Engineer: The target is an exosome protein from unclassified Theionarchaea: MIEIGHITIQTLCHATEKEESVLKALKKLYPTFEKRTVTGYFGNPISIFEATITRTKEIASVVNMMKEHFAAQLKDDLKRRIDKKGNLYIRVDKQELYHGNFVAKDSGEVKITIHIQSYPFRVEDAIRYAEELFGH

The starting design is an 81-residue minibinder: MIVLDALNRGLTSPEAAIEYAGSVLLDRNLDEEPSVVYYRDADGRRMAVRATVRLEPGPDGDPNEDTVSVSGIEVEPSPLN

Modelled complex:
């Protein structure tokens, strides 16, 4: 059985960014995020916003959102985004997201990780699963 | 090792470059890394700053008191083009 075990969505809020604006962008992907803070060497706070999504209905909702907005951008490109453990990594442009545009970009500061799992695990199966999910 | 090309990011001081390296440490989920950041100073000169960046746990186990510490800061002109 192949399934998604969890999804994480994470981004940093740099000291020069407004947290309210970063959260507004993130909420276009998922409604709730946890915050933790790291103090930079020169005293500036760095906030980290993260959602860990484990409930089946919420996973399905996020996957449908990602199909709607990113499937065409990810088509024929999923194999390189999946690691040997079945983690599918997608980075999203944070500035575009704030403006309501859904742009997948390798330099994007919003990190989405989809953990694909199976027993026995085979990366080839995870790749095929992801390709079927996002419309090969 | 974190190696960063920041020549076109508008980071014109070694402090800004080091803050960028600290952010990359956090983005990559790393605890400690030597780093080098290539940047342009305010005069447009190509520079490199080397430093070790490290995630320091906060006292009393409060994750909101975590900090980034920096050691071994060395700034030098960079001949890279």
């Amino acid at each position: 059985m192949i399934e998604i075990g969890h999804i994480t969505i994470q981004t940093l809020c740099h000291a020069t960014e407004k947290e309210e604006s970063v959260l507004k962008a993130l909420k276009k992907l998922y409604p709730t995020f946890e915050k933790r803070t790291v103090t930079g060497y020169f005293g500036n706070p760095i906030s980290i916003f993260e959602a860990t999504i484990t409930r089946t209905k919420e996973i399905a909702s996020v996957v449908n959102m990602m199909k709607e907005h990113f499937a065409a951008q990810l088509k024929d490109d999923l194999k390189r985004r999946i690691d040997k453990k079945g983690n599918l990594y997608i980075r999203v442009d944070k500035q575009e997201l704030y403006h309501g545009n859904f742009v997948a970009k390798d330099s994007g500061e919003v990190k989405i990780t989809i953990h694909i799992q199976s027993y026995p695990f085979r990366v080839e199966d995870a790749i095929r699963y992801a390709e079927e999910l996002f419309g090969h | 090792m974190i190696v960063l090309d920041a020549l076109n990011r508008g980071l014109t001081s070694p402090e800004a470059a080091i803050e960028y390296a600290g952010s990359v440490l956090l983005d990559r989920n790393l605890d400690e890394e030597p780093s080098v950041v290539y940047y342009r100073d305010a005069d447009g000169r190509r520079m490199a700053v080397r430093a070790t960046v490290r995630l320091e746990p906060g006292p009393d186990g409060d994750p909101n008191e975590d900090t980034v510490s920096v050691s071994g800061i060395e700034v030098e002109p960079s001949p890279l083009n």

How does it sit on the target?

Analyst: It has no reliable placement. All structures and outcomes here are computed predictions, with no experimental confirmation.

Engineer: Binder E19, in the first helix, has no assignable contacts. Rate E19D as positive, negative or null for affinity.

Analyst: Null, by prediction. Shortening the acidic side chain leaves the placement unresolved, and the starting design remains the current lead.

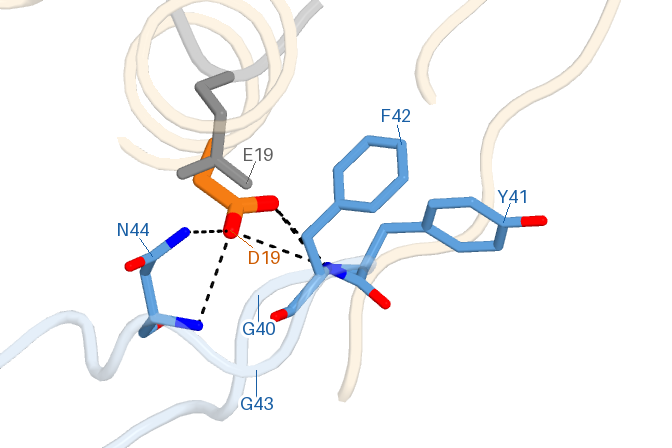
E19D near target F42 and N44, with the old side chain gray, the new one orange and target residues blue. Dashes in these pictures mark polar contacts in a single prediction; the text follows the consensus of the predictions, so the two can differ.

Engineer: Binder I73, in a loop, has no defined partner either. Is I73V predicted to strengthen or weaken binding?

Analyst: Predicted to weaken it. This candidate also lacks a dependable pose, so contacts cannot explain why.

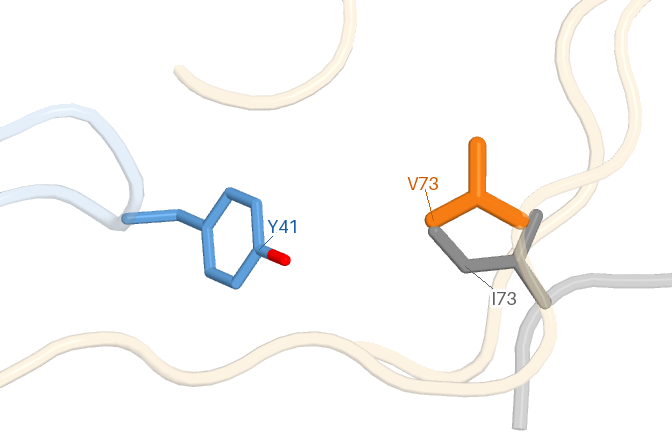
I73V beside target Y41.

Engineer: Binder D66, in the fourth strand, is likewise unplaced. Would swapping the current lead for D66L improve our hit?

Analyst: Yes, a large predicted improvement, and it becomes the current lead. L66 forms backbone-to-backbone hydrogen bonds with target T37 and T39 and rests against V38. Replacing a charge with a hydrophobic side chain probably helps the two strands pair.

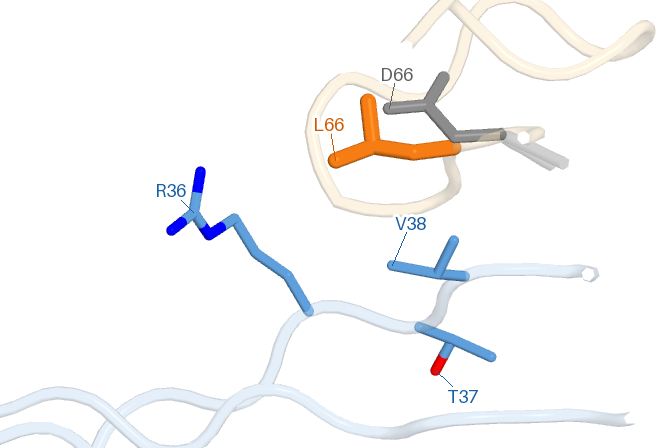
D66L beside target R36, T37 and V38.

Engineer: In the binder's first helix, E15 lies against target F42. If you tried E15R, what would you anticipate for binding?

Analyst: A steep predicted decline, with no reliable pose left. The extra length or reversed charge may be responsible.

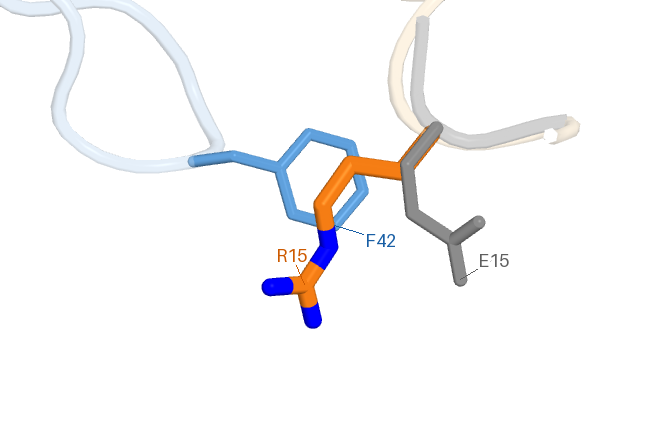
E15R near target F42, overlaid on the earlier design's pose.

Engineer: R28, on that helix, only grazes target K111. Claim: R28D and the current lead bind about equally. True or false?

Analyst: False; it is predicted to bind worse. D28 gains a salt bridge to target R91, so the contacts don't explain the loss.

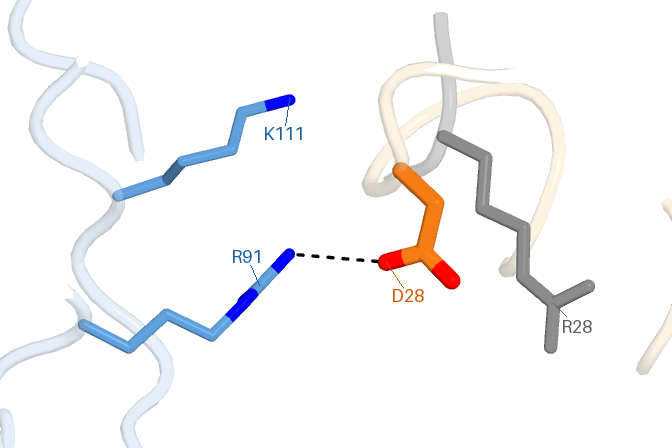
R28D near target R91 and K111.

Engineer: Binder E19 now touches target F42 and hydrogen-bonds to its backbone. Is E19R positive, negative or null for affinity?

Analyst: Strongly negative in the prediction, and the placement becomes uncertain. Arginine probably cannot replace glutamate as a hydrogen-bond acceptor at this target loop.

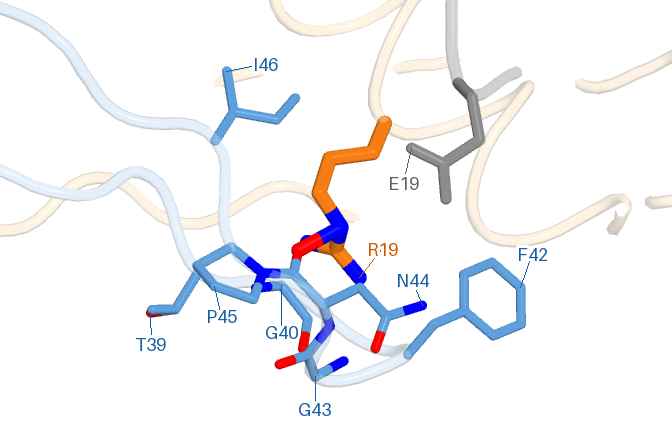
E19R near target F42, G43 and N44.

Engineer: V68, in the binder's fourth strand, pairs backbones with target T39 and contacts G40. Does V68R strengthen or weaken binding?

Analyst: Predicted to weaken it. R68 keeps the pairing, and both it and binder L55 meet target V38, but binder E19 loses its hydrogen bond and packing with target F42. The long, charged side chain may shift the helix's seating.

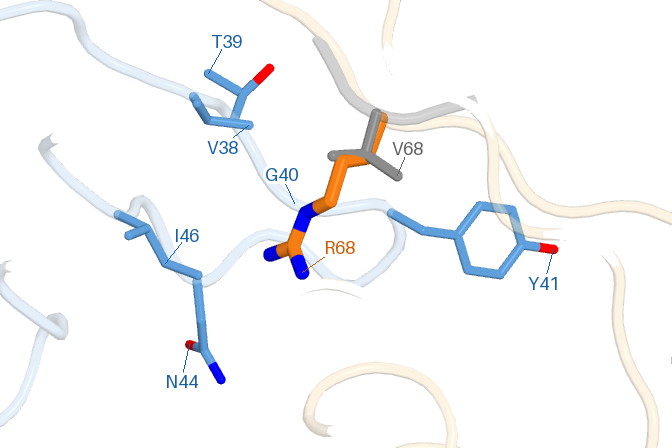
V68R beside target V38, T39 and G40.

Engineer: Binder L66 bonds to the backbone of target T37 and T39 and covers V38. Would switching to L66A improve our hit?

Analyst: No, a major predicted setback, with no settled pose. Alanine offers the same backbone groups, which suggests the pairing needs leucine's packing to support it.

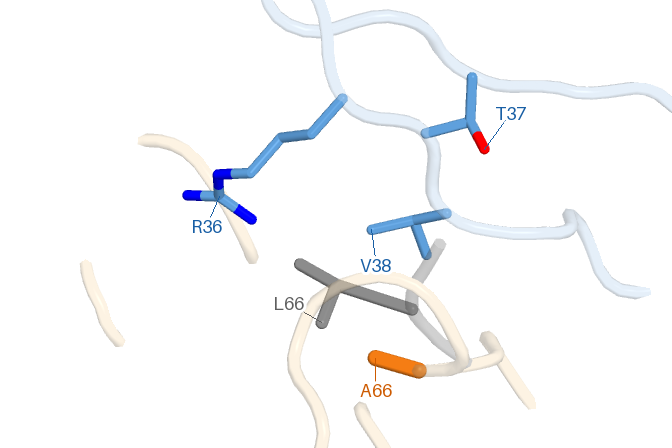
L66A beside target R36, T37 and V38.

Engineer: What would you anticipate from L66I, which puts an isomer of that leucine opposite target V38?

Analyst: A sharp decline in predicted binding, and the pose becomes unreliable. Size and hydrophobicity are preserved, so branching next to the backbone is the likely problem.

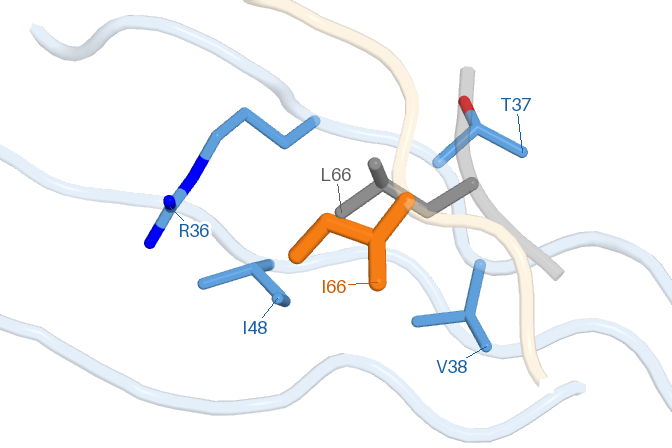
L66I near target T37, V38 and I48.

Engineer: Back to binder V68, against target T39 and G40. Claim: V68I binds about as well as the current lead. True or false?

Analyst: False; it is predicted to bind better, and the substitution is kept. I68 retains the backbone bond and reaches target V38, while binder E19 moves its hydrogen bond from target F42 to N44. The extra carbon plausibly improves nonpolar packing without arginine's length or charge.

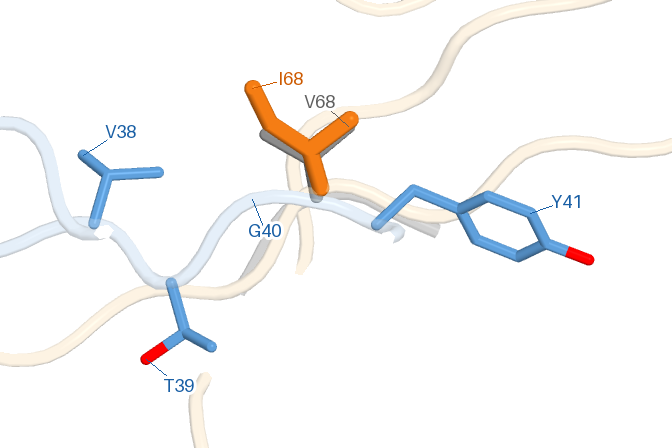
V68I beside target V38, T39 and G40.

Engineer: Binder L66 still lies along target T37, V38 and T39. How do you rate L66V for affinity?

Analyst: Strongly negative, as modelled, with no dependable placement. Valine branches early, like isoleucine, reinforcing the inference that leucine's shape matters.

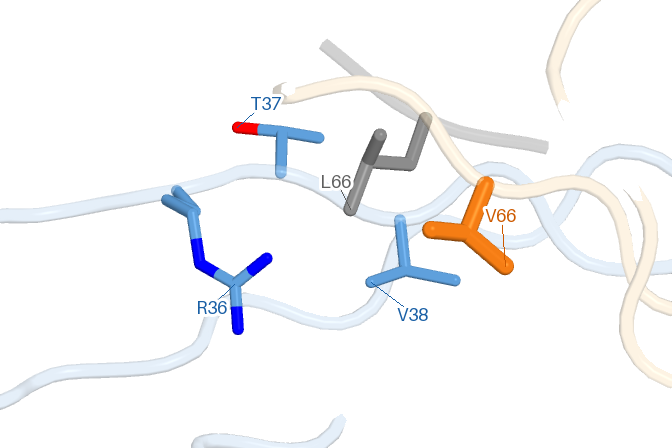
L66V beside target R36, T37 and V38.

Engineer: Binder E15 still leans on target F42. With I68 in the binder, does E15R strengthen or weaken binding?

Analyst: Predicted to weaken it greatly, and the pose is again unresolved. The improved strand apparently cannot compensate for arginine here.

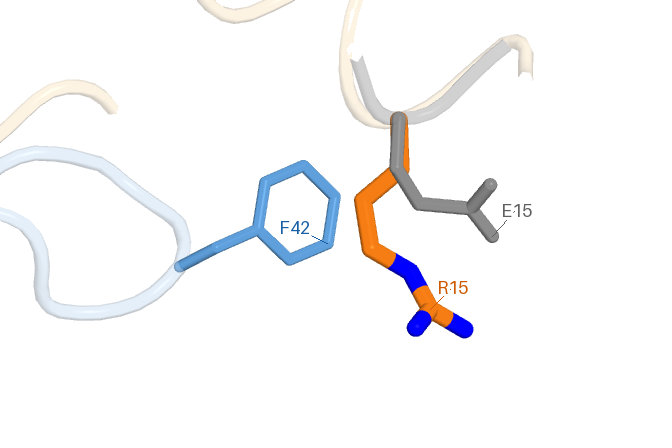
E15R near target F42, overlaid on the earlier design's pose.

Engineer: G22, in the binder's first helix, makes no consistent target contact. Would adopting G22E improve our hit?

Analyst: Yes, a large predicted improvement, making it the current lead. E22 sits against target G40 and hydrogen-bonds to the backbone of Y41, while binder L55 gains contact with target V38. Glutamate probably anchors the target loop, and may also steady the helix better than glycine.

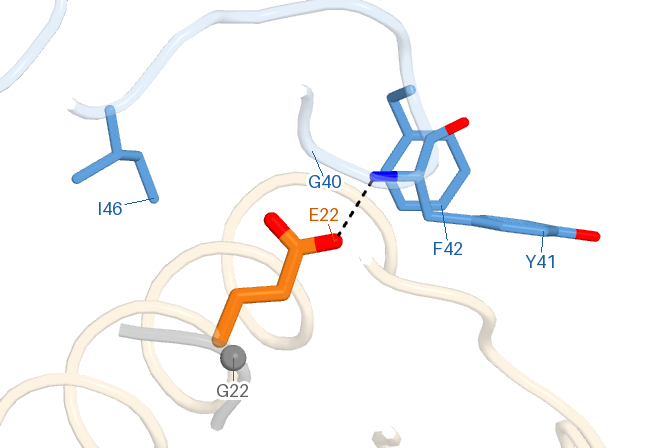
G22E near target G40, Y41 and F42.

Engineer: I18, on the same helix, contacts target F42. If you tried I18Y, what would you expect?

Analyst: A large drop in predicted binding, although Y18 touches both target Y41 and F42. The ring may be too bulky to sit well there.

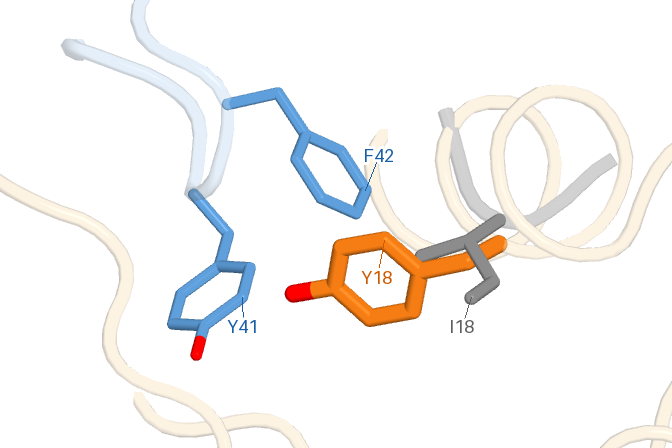
I18Y beside target Y41 and F42.

Engineer: L26, further along that helix, nestles among target L12, V38 and I46. Claim: L26G leaves binding about the same. True or false?

Analyst: False; predicted binding is far worse, with no reliable pose. Glycine removes the side chain covering that hydrophobic patch and may loosen the helix too.

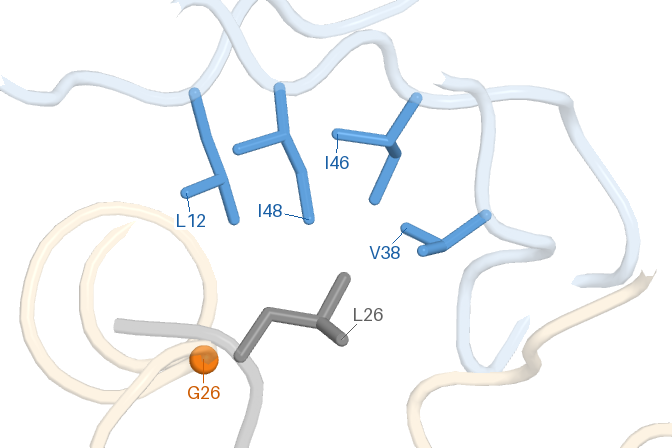
L26G near target L12, V38 and I46.

Engineer: Return to binder I18, resting on target F42. Rate I18W as positive, negative or null.

Analyst: Strongly negative for predicted affinity. W18 still touches target F42, but binder E19 shifts its packing from there to target N44. Binder I68 and I73 gain contacts with target G40 and Y41, respectively. As with tyrosine, a big ring may distort the fit despite adding contacts.

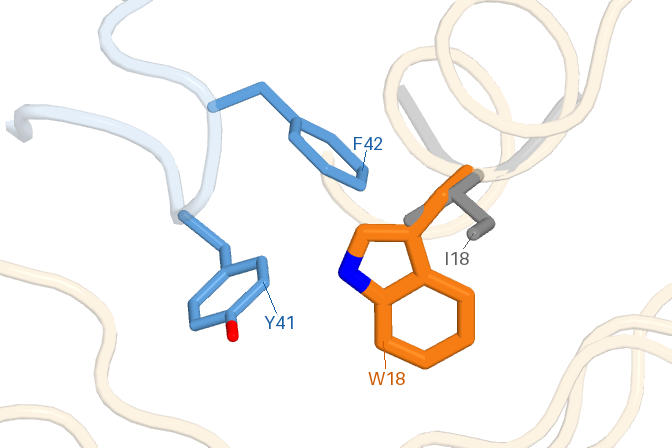
I18W beside target Y41 and F42.

Engineer: L26P replaces the binder leucine lying on target L12, V38 and I46. Does it strengthen or weaken binding?

Analyst: Predicted to weaken it severely, leaving the placement uncertain. Proline lacks leucine's reach and the backbone amide hydrogen a helix uses, so both packing and helix probably suffer.

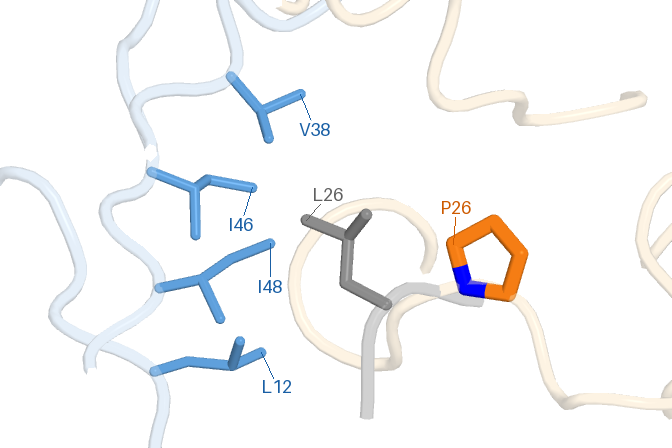
L26P near target L12, V38 and I46, overlaid on the earlier design's pose.

Engineer: S23, in the binder's first helix, just brushes target L12, H14 and I46. Would swapping to S23L improve our hit?

Analyst: No, it's predicted to be a lateral change, so serine stays. L23 makes fuller contact with those residues, and the contacts don't reveal why that brings no benefit.

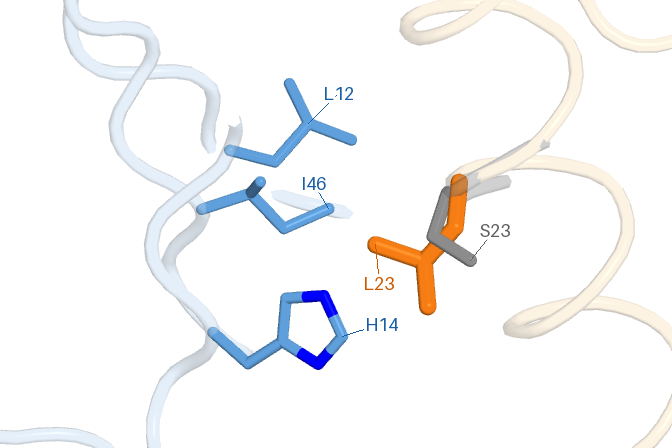
S23L near target L12, H14 and I46.

Engineer: D27, on that helix, forms a salt bridge with target R91, and its backbone hydrogen-bonds to target K111. What would you anticipate from D27I?

Analyst: A steep decline in predicted binding. I27 keeps the backbone bond and lies against target Q10, T11 and L12, and binder I73 meets target Y41. But the salt bridge disappears, and binder R28 ends up near target R91. Trading attraction for repulsion likely outweighs the added packing.

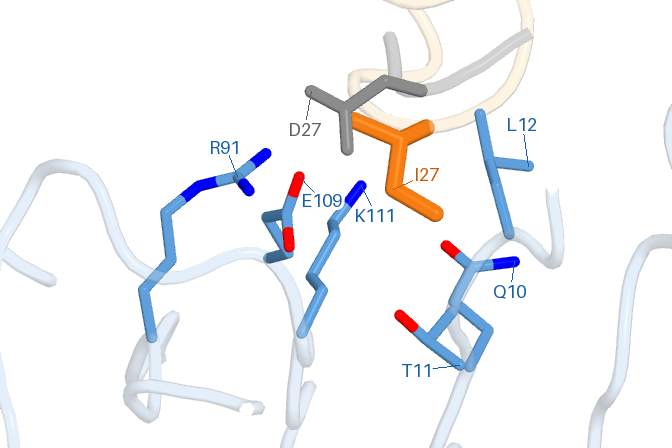
D27I near target Q10, L12, R91 and K111.

Engineer: Which candidate comes out best overall?

Analyst: G22E/D66L/V68I, with a confidently modelled interface and far better predicted binding than the start: MIVLDALNRGLTSPEAAIEYAESVLLDRNLDEEPSVVYYRDADGRRMAVRATVRLEPGPDGDPNELTISVSGIEVEPSPLN

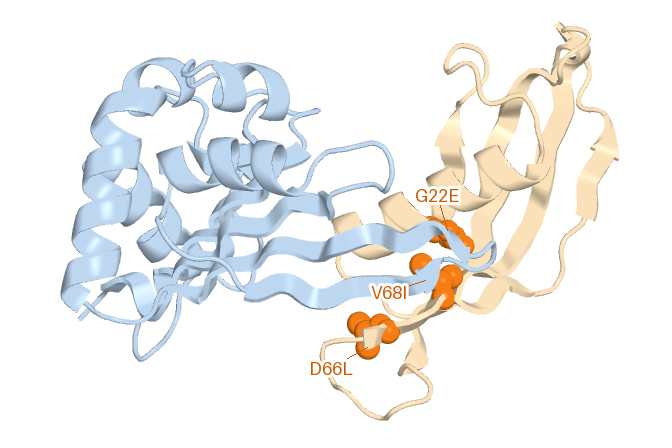
The final complex, with the target pale blue, the binder pale orange and the G22E/D66L/V68I side chains as orange spheres.

Engineer: What does this target want from a binder?

Analyst: The predictions favor backbone pairing with target T37 and T39, supplied by binder N64, L66 and I68, with hydrophobic cover over target V38. That means leucine at binder position 66 and preferably isoleucine at 68.

On the binder's helix, they favor L26 on the target patch of L12, V38 and I46, and the acidic D27 opposite target R91. The target stretch from G40 to N44 is best met by glutamates at binder positions 15, 19 and 22, with the aliphatic I18 against target F42.

In the binder, they disfavor arginine at 15, 19 or 68, large aromatics at 18, glycine or proline at 26, isoleucine at 27, aspartate at 28, and small, acidic or beta-branched residues at 66. Shape and charge appear to matter more than simply touching more of the target.